The target is a helix-turn-helix transcriptional regulator from Microbacteriaceae, possibly just one domain of it: MSAPIKPMLMLEPPRRQKTFMGLLTPVQAARSIGVSVPELDAMRVAGNGPAAFALTSRVVRYSPAEVAAWKASQVAS

The starting binder is a nanobody: QVQLVESGGGLVQAEGSLRLSCLVSGDISGPYLIGWYRQAPGKQREFVARISSLGTINYADSVRGRFTISKDNSKKTLYLQMGSLQPEDTAVYYCRLIYKGGYWGQGTQVTVSS

Predicted structure:
Amino acid sequence: MSAPIKPMLMLEPPRRQKTFMGLLTPVQAARSIGVSVPELDAMRVAGNGPAAFALTSRVVRYSPAEVAAWKASQVAS
Amino acid sequence: QVQLVESGGGLVQAEGSLRLSCLVSGDISGPYLIGWYRQAPGKQREFVARISSLGTINYADSVRGRFTISKDNSKKTLYLQMGSLQPEDTAVYYCRLIYKGGYWGQGTQVTVSS
């Protein structure tokens, strides 16, 4: 599939991914860190992933700040 | 560089309480997560509780409502207040810091008698 020539977006600000109340869905968080949703869920249960917010017993969300902090904490010296 | 020293373990009767401490030594200047894991004899190490540098707390389902994690930044100490203890909580409890990689403490034994 050939891509068309991409116009410069000089007149538009960078678009951020839409979030509910500033929080990421598991799909959005998983994409941000490069894993699948099942992998992210397993990481959460094992205490290895980004800190999570349990909005209900079945609904989990992630803040962009917590995802960023988690990513930064993973870089070994 | 960074060292973690757990204390506060011991023998306690069922329904009793204990408070574990984890003293963090070394310089931490950036995002981190710090928490508690435990390992019972013959079982895999499992997550108990964790708090991020931004203050977000997560608990394993098995301890929610019975254990409370907290930290005192001025004393560089992480705490785990354990209440309503049951024999199934018997394990070696480890402090873990995730900060530019990962660090583990040496562990402290908690034994809950029935």
């Amino acid at each position: 599939m050939s891509a068309p020539i991409k116009p410069m977006l000089m007149l538009e600000p960078p678009r951020r991914q839409k979030t509910f109340m500033g929080l990421l869905t598991p799909v959005q968080a998983a994409r941000s860190i490069g894993v699948s949703v099942p992998e992210l869920d397993a990481m959460r249960v094992a205490g290895n992933g980004p800190a999570a917010f349990a909005l209900t017993s079945r609904v989990v969300r992630y803040s962009p700040a917590e995802v960023a902090a988690w990513k930064a904490s993973q870089v070994a010296s | 560089q960074v060292q973690l020293v757990e204390s506060g373990g011991g023998l306690v009767q069922a329904e009793g309480s204990l408070r574990l401490s984890c003293l963090v030594s070394g310089d931490i200047s950036g995002p981190y997560l710090i928490g508690w894991y435990r390992q019972a004899p013959g079982k895999q190490r499992e997550f108990v509780a964790r708090i991020s540098s931004l203050g977000t707390i997560n608990y394993a389902d098995s301890v929610r409502g019975r254990f409370t994690i907290s930290k005192d930044n001025s004393k560089k100490t992480l705490y785990l207040q354990m209440g309503s203890l049951q024999p199934e909580d018997t394990a070696v409890y480890y402090c873990r810091l995730i900060y530019k990689g990962g660090y583990w403490g040496q562990g402290t034994q908690v034994t809950v008698s029935s």

Every structure and outcome here is computed, not measured. Residues are numbered sequentially along each chain, without an antibody scheme, and all edits are to the binder.

The nanobody's CDR1 and CDR3 loops meet the target helix carrying A69, W70 and S73. CDR2 reaches target E66 on that helix and the neighbouring stretch from G47 to F53. In the binder's framework, Y37 hydrogen-bonds to the backbone of target G47, and F47 rests against target A46 and G47. Each round edits the best design so far and is compared with it.

## Round 1

P31 in CDR1 rests on target A69 and A72, and R96 in CDR3 hydrogen-bonds to target N48. Do P31V and R96K help or hurt?

They hurt predicted binding badly, leaving no reliable pose. Valine lacks proline's rigidity and lysine lacks arginine's reach, so either could be responsible.

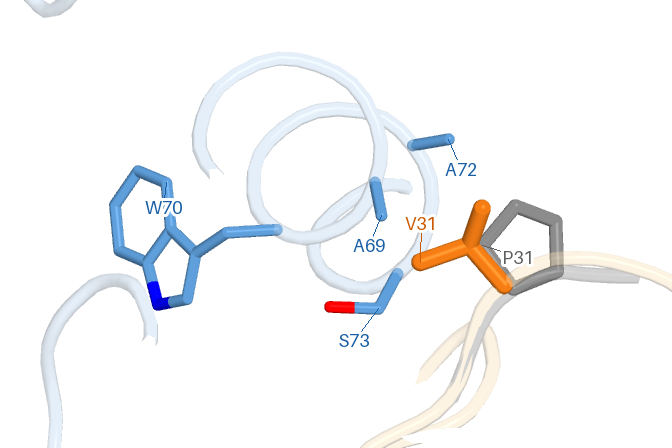
P31V overlaid on the earlier pose near target A69 and A72, with old side chains gray, new ones orange and target residues blue. Throughout, dashed lines are the polar contacts of just the one model drawn; a bond that most other predictions lack is treated as absent in the text.

## Round 2

L33 in CDR1 leans on target W70, while Y99 in CDR3 grazes target S73. What would you expect from L33V with Y99S?

Expect much weaker binding, with no dependable placement. Both side chains shrink, which may leave their loops less well supported.

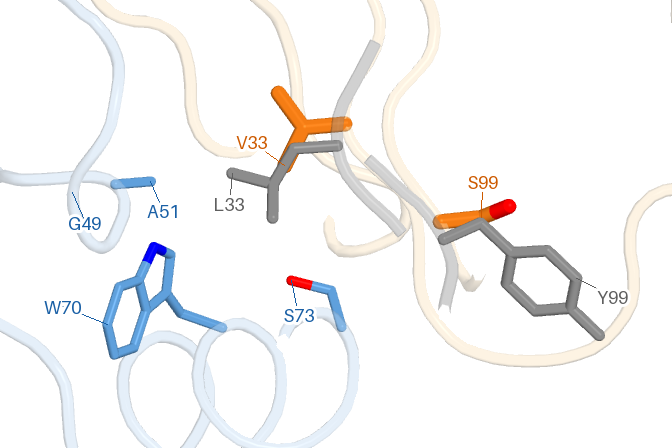
L33V and Y99S near target W70 and S73.

## Round 3

Y32 in CDR1 brushes target S73, L54 in CDR2 packs against target A65 and E66, and R96 bonds to target N48. Does a variant with Y32H, L54F and R96G retain, exceed or fall short of the current binding?

It is predicted to fall far short, and its pose is uncertain. Glycine cannot supply arginine's side-chain hydrogen bond, one plausible cost.

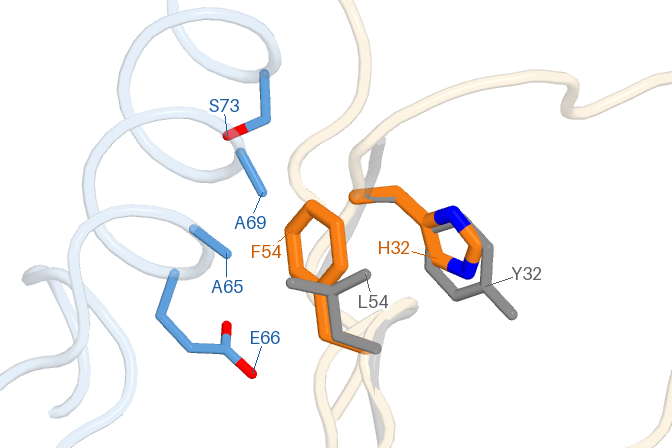
L54F and Y32H overlaid on the earlier pose near target A65, E66 and S73.

## Round 4

P31 covers target A69 and A72, S52 in CDR2 hydrogen-bonds to target E66, and K100 in CDR3 pairs backbones with target S73. Which way does binding move with P31T, S52Q and K100S?

Sharply downward in the prediction, with no trustworthy pose. Glutamine may be too long for serine's place, among other possible causes.

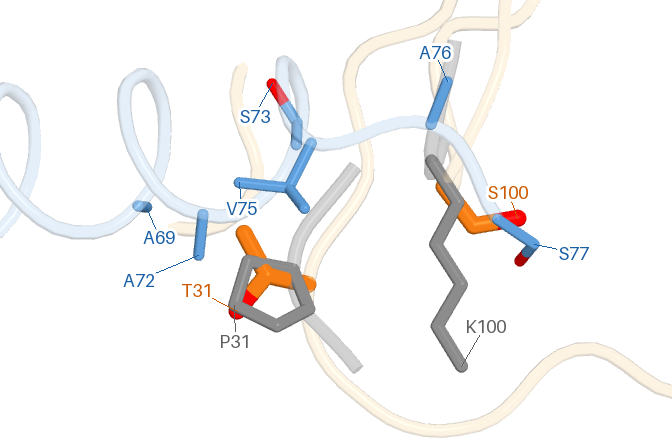
P31T and K100S overlaid on the earlier pose near target A69, A72 and S73.

## Round 5

P31 meets the target helix at A69 and A72, and K100's backbone bonds to target S73. Do P31I and K100G enhance binding?

No, predicted binding drops greatly, and no pose is convincing. Both edits free the backbone, perhaps loosening the loops.

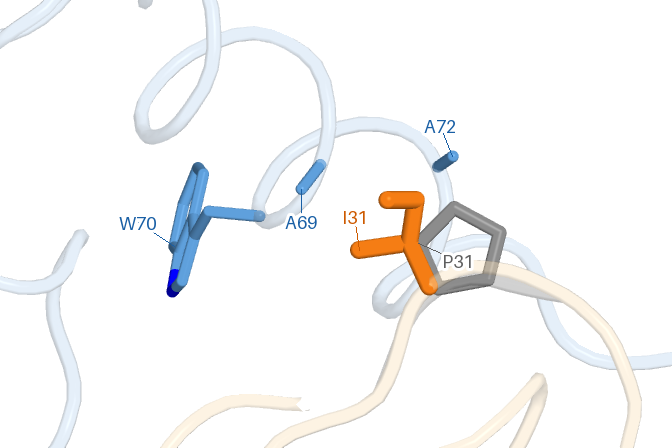
P31I overlaid on the earlier pose near target A69, W70 and A72.

## Round 6

T56 in CDR2 packs against target A51, F53 and E66, also hydrogen-bonding to E66. If T56S joins P31F and K100G, at the helix contacts just described, does binding go down?

Yes, computed binding falls steeply, without a reliable pose. Serine keeps the hydroxyl but loses a methyl that probably aids packing, though its effect is not isolated.

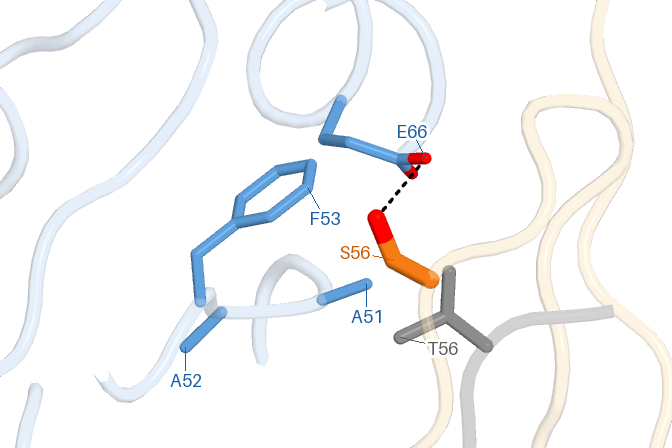
T56S near target A51, F53 and E66.

## Round 7

In CDR2, R50 bonds to the backbone of target G47 and G49, L54 touches target A65 and E66, and N58 bonds to and rests on target A52. Do R50H, L54Y and N58M help or hurt?

They hurt considerably in the model, and the nanobody sits differently. H50 bonds to target S63, Y54 meets target A51 and E66, and M58 lies against target P64. These contacts apparently cannot replace the original backbone bonds.

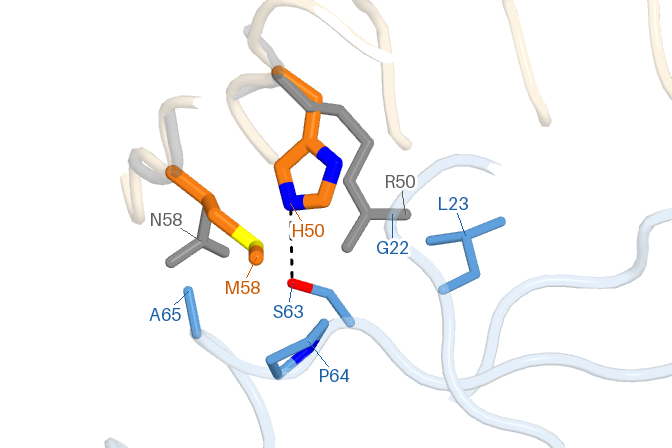
R50H and N58M near target S63 and P64, with the old binder overlaid on the new pose.

## Round 8

L54 lies against target A65 and E66, and R96 reaches target N48. What would you expect from L54S with R96Y?

Expect far weaker binding and no settled pose. Serine offers little nonpolar surface, and tyrosine probably cannot copy arginine's bonding geometry.

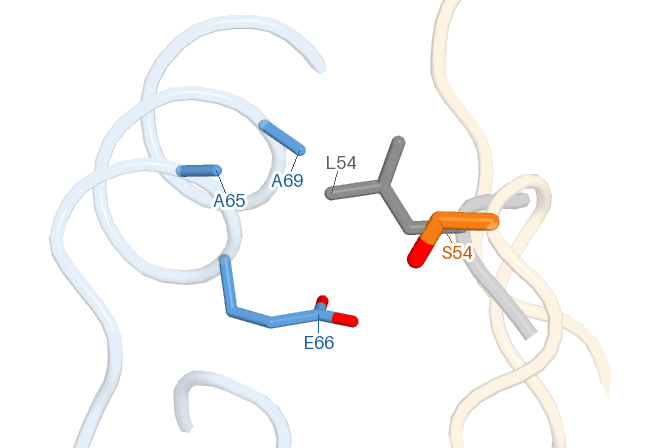
L54S overlaid on the earlier pose near target A65, E66 and A69.

## Round 9

R50 holds the target's G47 and G49 backbone, while G101 in CDR3 pairs backbones with target S73. How does a variant with R50P and G101A compare?

It falls far short in the prediction, with no credible placement. Proline donates no hydrogen bonds and may distort the binder's strand.

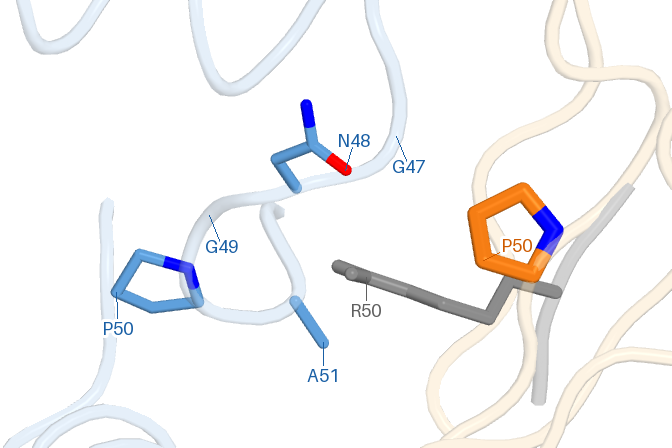
R50P overlaid on the earlier pose near target G47 and G49.

## Round 10

Y32 and Y99 skim target S73, and K100 bonds to its backbone. Which way do Y32W, Y99S and K100R move binding?

Far downward, as modelled. R100 keeps the backbone bond and S99 still skims target S73, but W32 makes no lasting contact. Binder L33 loses target W70, and binder I98 and G101 lose target S73, suggesting that the tyrosines help position their neighbours.

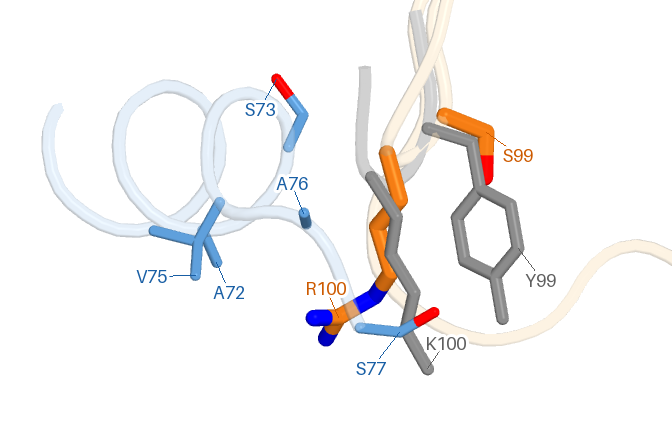
K100R and Y99S near target S73, V75 and S77.

## Round 11

R50 bonds to target G47 and G49, and L54 covers target A65 and E66. Do R50V and L54K enhance binding?

No, predicted binding is much reduced and the pose unreliable. Lysine might suit the acidic target E66, but valine's side chain cannot hydrogen-bond to the target loop.

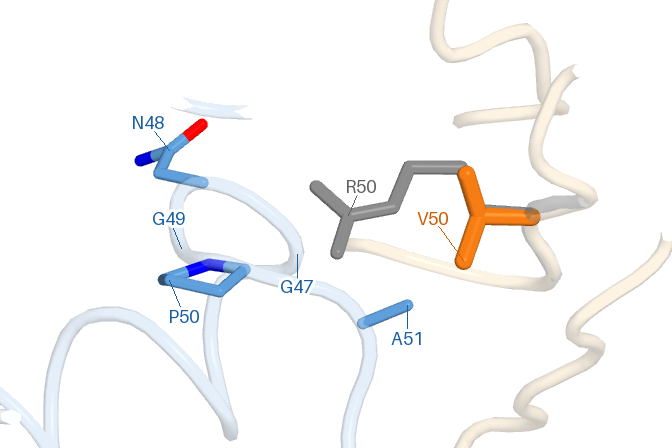
R50V overlaid on the earlier pose near target G47 and G49.

## Round 12

L33 rests on target W70, and K100 pairs backbones with target S73. Does binding go down after L33N and K100R?

No, predicted binding goes up, and both edits are carried forward. N33 only brushes target W70 and S73, while R100 keeps the backbone bond. Binder Y37 gains hydrogen bonds to target N48 and the A46 backbone, and binder R50 trades its bond to target G47 for packing against target A51. The nanobody may sit better against the target loop, though neither edit can be credited alone.

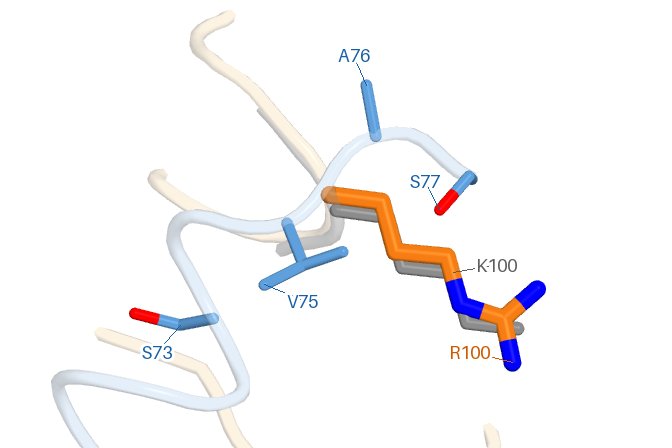
K100R near target S73, V75 and S77.

## Round 13

P31 touches target A69 and A72, R50 holds target G49 and A51, and L54 meets target A65 and E66. Do P31I, R50V and L54G help or hurt?

They hurt predicted binding severely, leaving the pose unresolved. Disturbing both the helix and loop contacts probably costs too much.

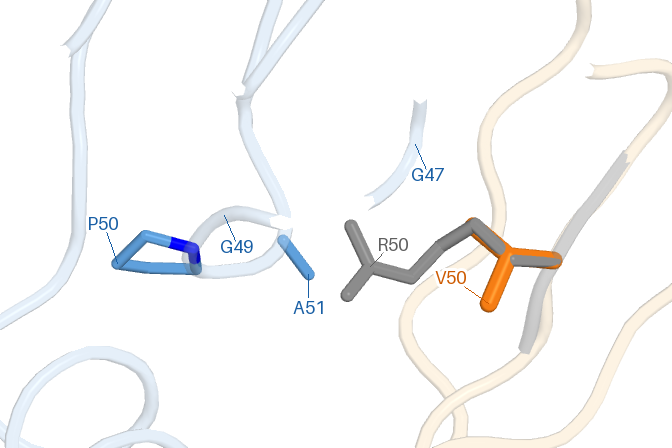
R50V overlaid on the earlier pose near target G49 and A51.

## Round 14

G55 in CDR2 makes no lasting contact. In CDR3, I98 packs against target S73 and G101 bonds to its backbone. What would you expect from G55D, I98N and G101S?

Expect much weaker binding. D55 finds no partner, and N98 and S101 merely graze target S73, although binder R50 gains bonds to the backbone of target G47 and P50. Aspartate might strain the CDR2 turn or repel target E66.

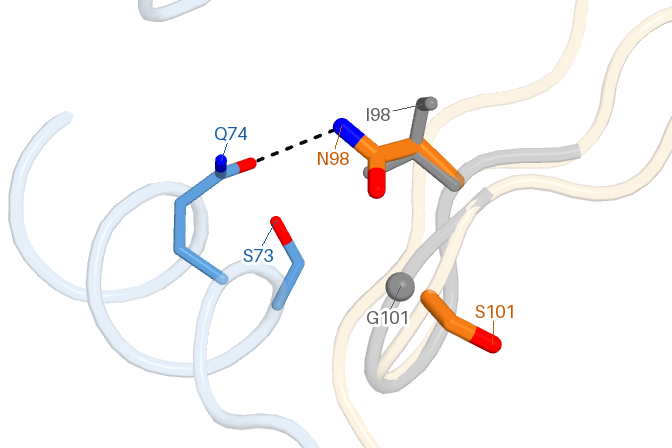
I98N and G101S near target S73 and Q74.

## Round 15

I57 in CDR2 has no steady partner, while I98 and G101 hold target S73. How does a variant with I57T, I98N and G101S compare?

It falls short in the prediction. N98 hydrogen-bonds to target Q74, T57 brushes target A52, and S101 has no stable contact. Binder R50 gains the target P50 backbone and binder L54 gains target A69, but binder Y37 loses target N48. These mixed changes do not clearly explain the decline.

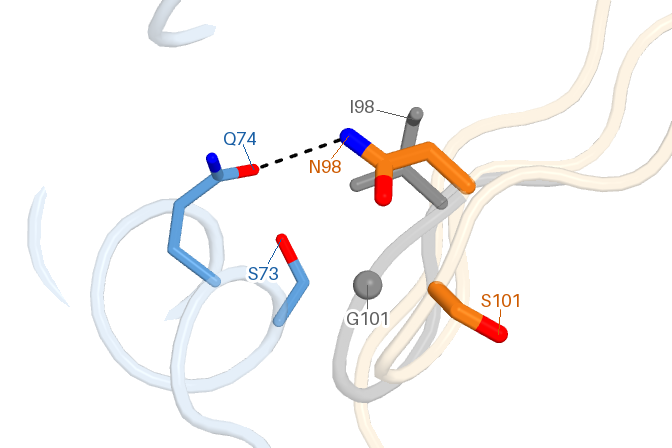
I98N and G101S beside target S73 and Q74.

## Round 16

S52 bonds to target E66, N58 to the target A52 backbone, and G101 to the target S73 backbone. Which way do S52R, N58V and G101N move binding?

Steeply downward in the model, with no dependable pose. Arginine may crowd serine's site despite its favorable charge, and valine lacks asparagine's bonding amide.

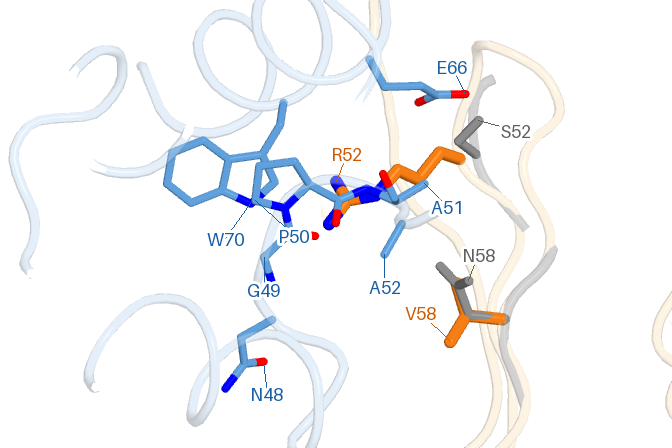
S52R and N58V overlaid on the earlier pose near target A52 and E66.

## Round 17

I98 and G101 engage target S73, while G102 in CDR3 has no lasting contact. Do I98N, G101S and G102D enhance binding?

Yes, predicted binding improves, and all three are kept. N98 hydrogen-bonds to target Q74, S101 grazes target S77, and D102 has no steady partner. Binder L54 gains target A69, while binder Y37 loses target N48. The same I98N and G101S pair lost in rounds 14 and 15, so the accompanying edit matters: G102D may help indirectly, or the CDR2 edits may have done harm. The contacts do not settle this.

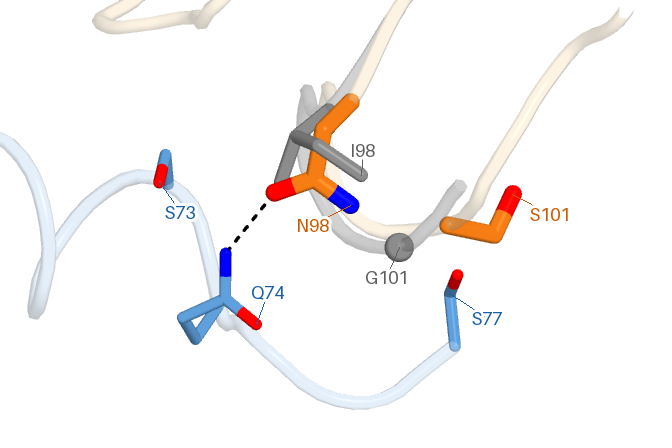
I98N and G101S near target S73, Q74 and S77.

## What this target wants

The best design overall comes from round 17 and carries L33N, I98N, K100R, G101S and G102D. Its modelled interface is confident, and its predicted binding is far better than the start's: QVQLVESGGGLVQAEGSLRLSCLVSGDISGPYNIGWYRQAPGKQREFVARISSLGTINYADSVRGRFTISKDNSKKTLYLQMGSLQPEDTAVYYCRLNYRSDYWGQGTQVTVSS

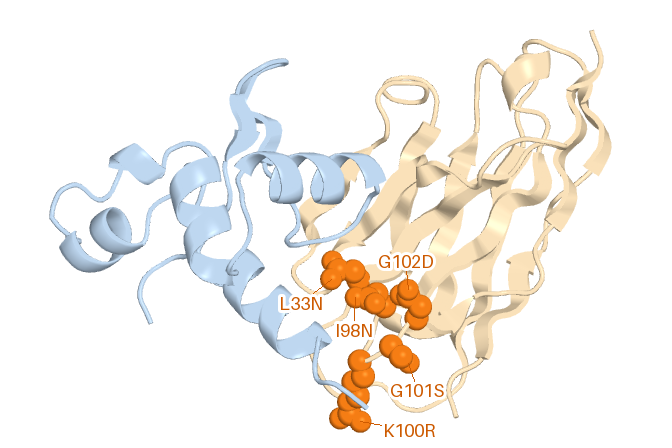
The final complex, with the target pale blue, the binder pale orange and side chains that differ from the start as orange spheres.

Along target A46 to A52, the predictions favor hydrogen-bond donors: binder Y37, R50 and N58 for exposed backbone, and binder R96 for target N48, with the binder's aromatic F47 packing alongside. On the helix, they favor binder P31 and L54 against the alanines, and the small hydroxyl side chains of binder S52 and T56 at target E66. Further along, they favor a backbone bond from binder R100 to target S73 and, in the right combination, an amide at binder position 98 for target Q74.

They argue against replacing binder P31, R50, S52, L54, N58 or R96, and for caution with the lightly touching binder Y32 and Y99. Every variant altering these fared far worse, though always with other edits present, so no single position is shown to be indispensable.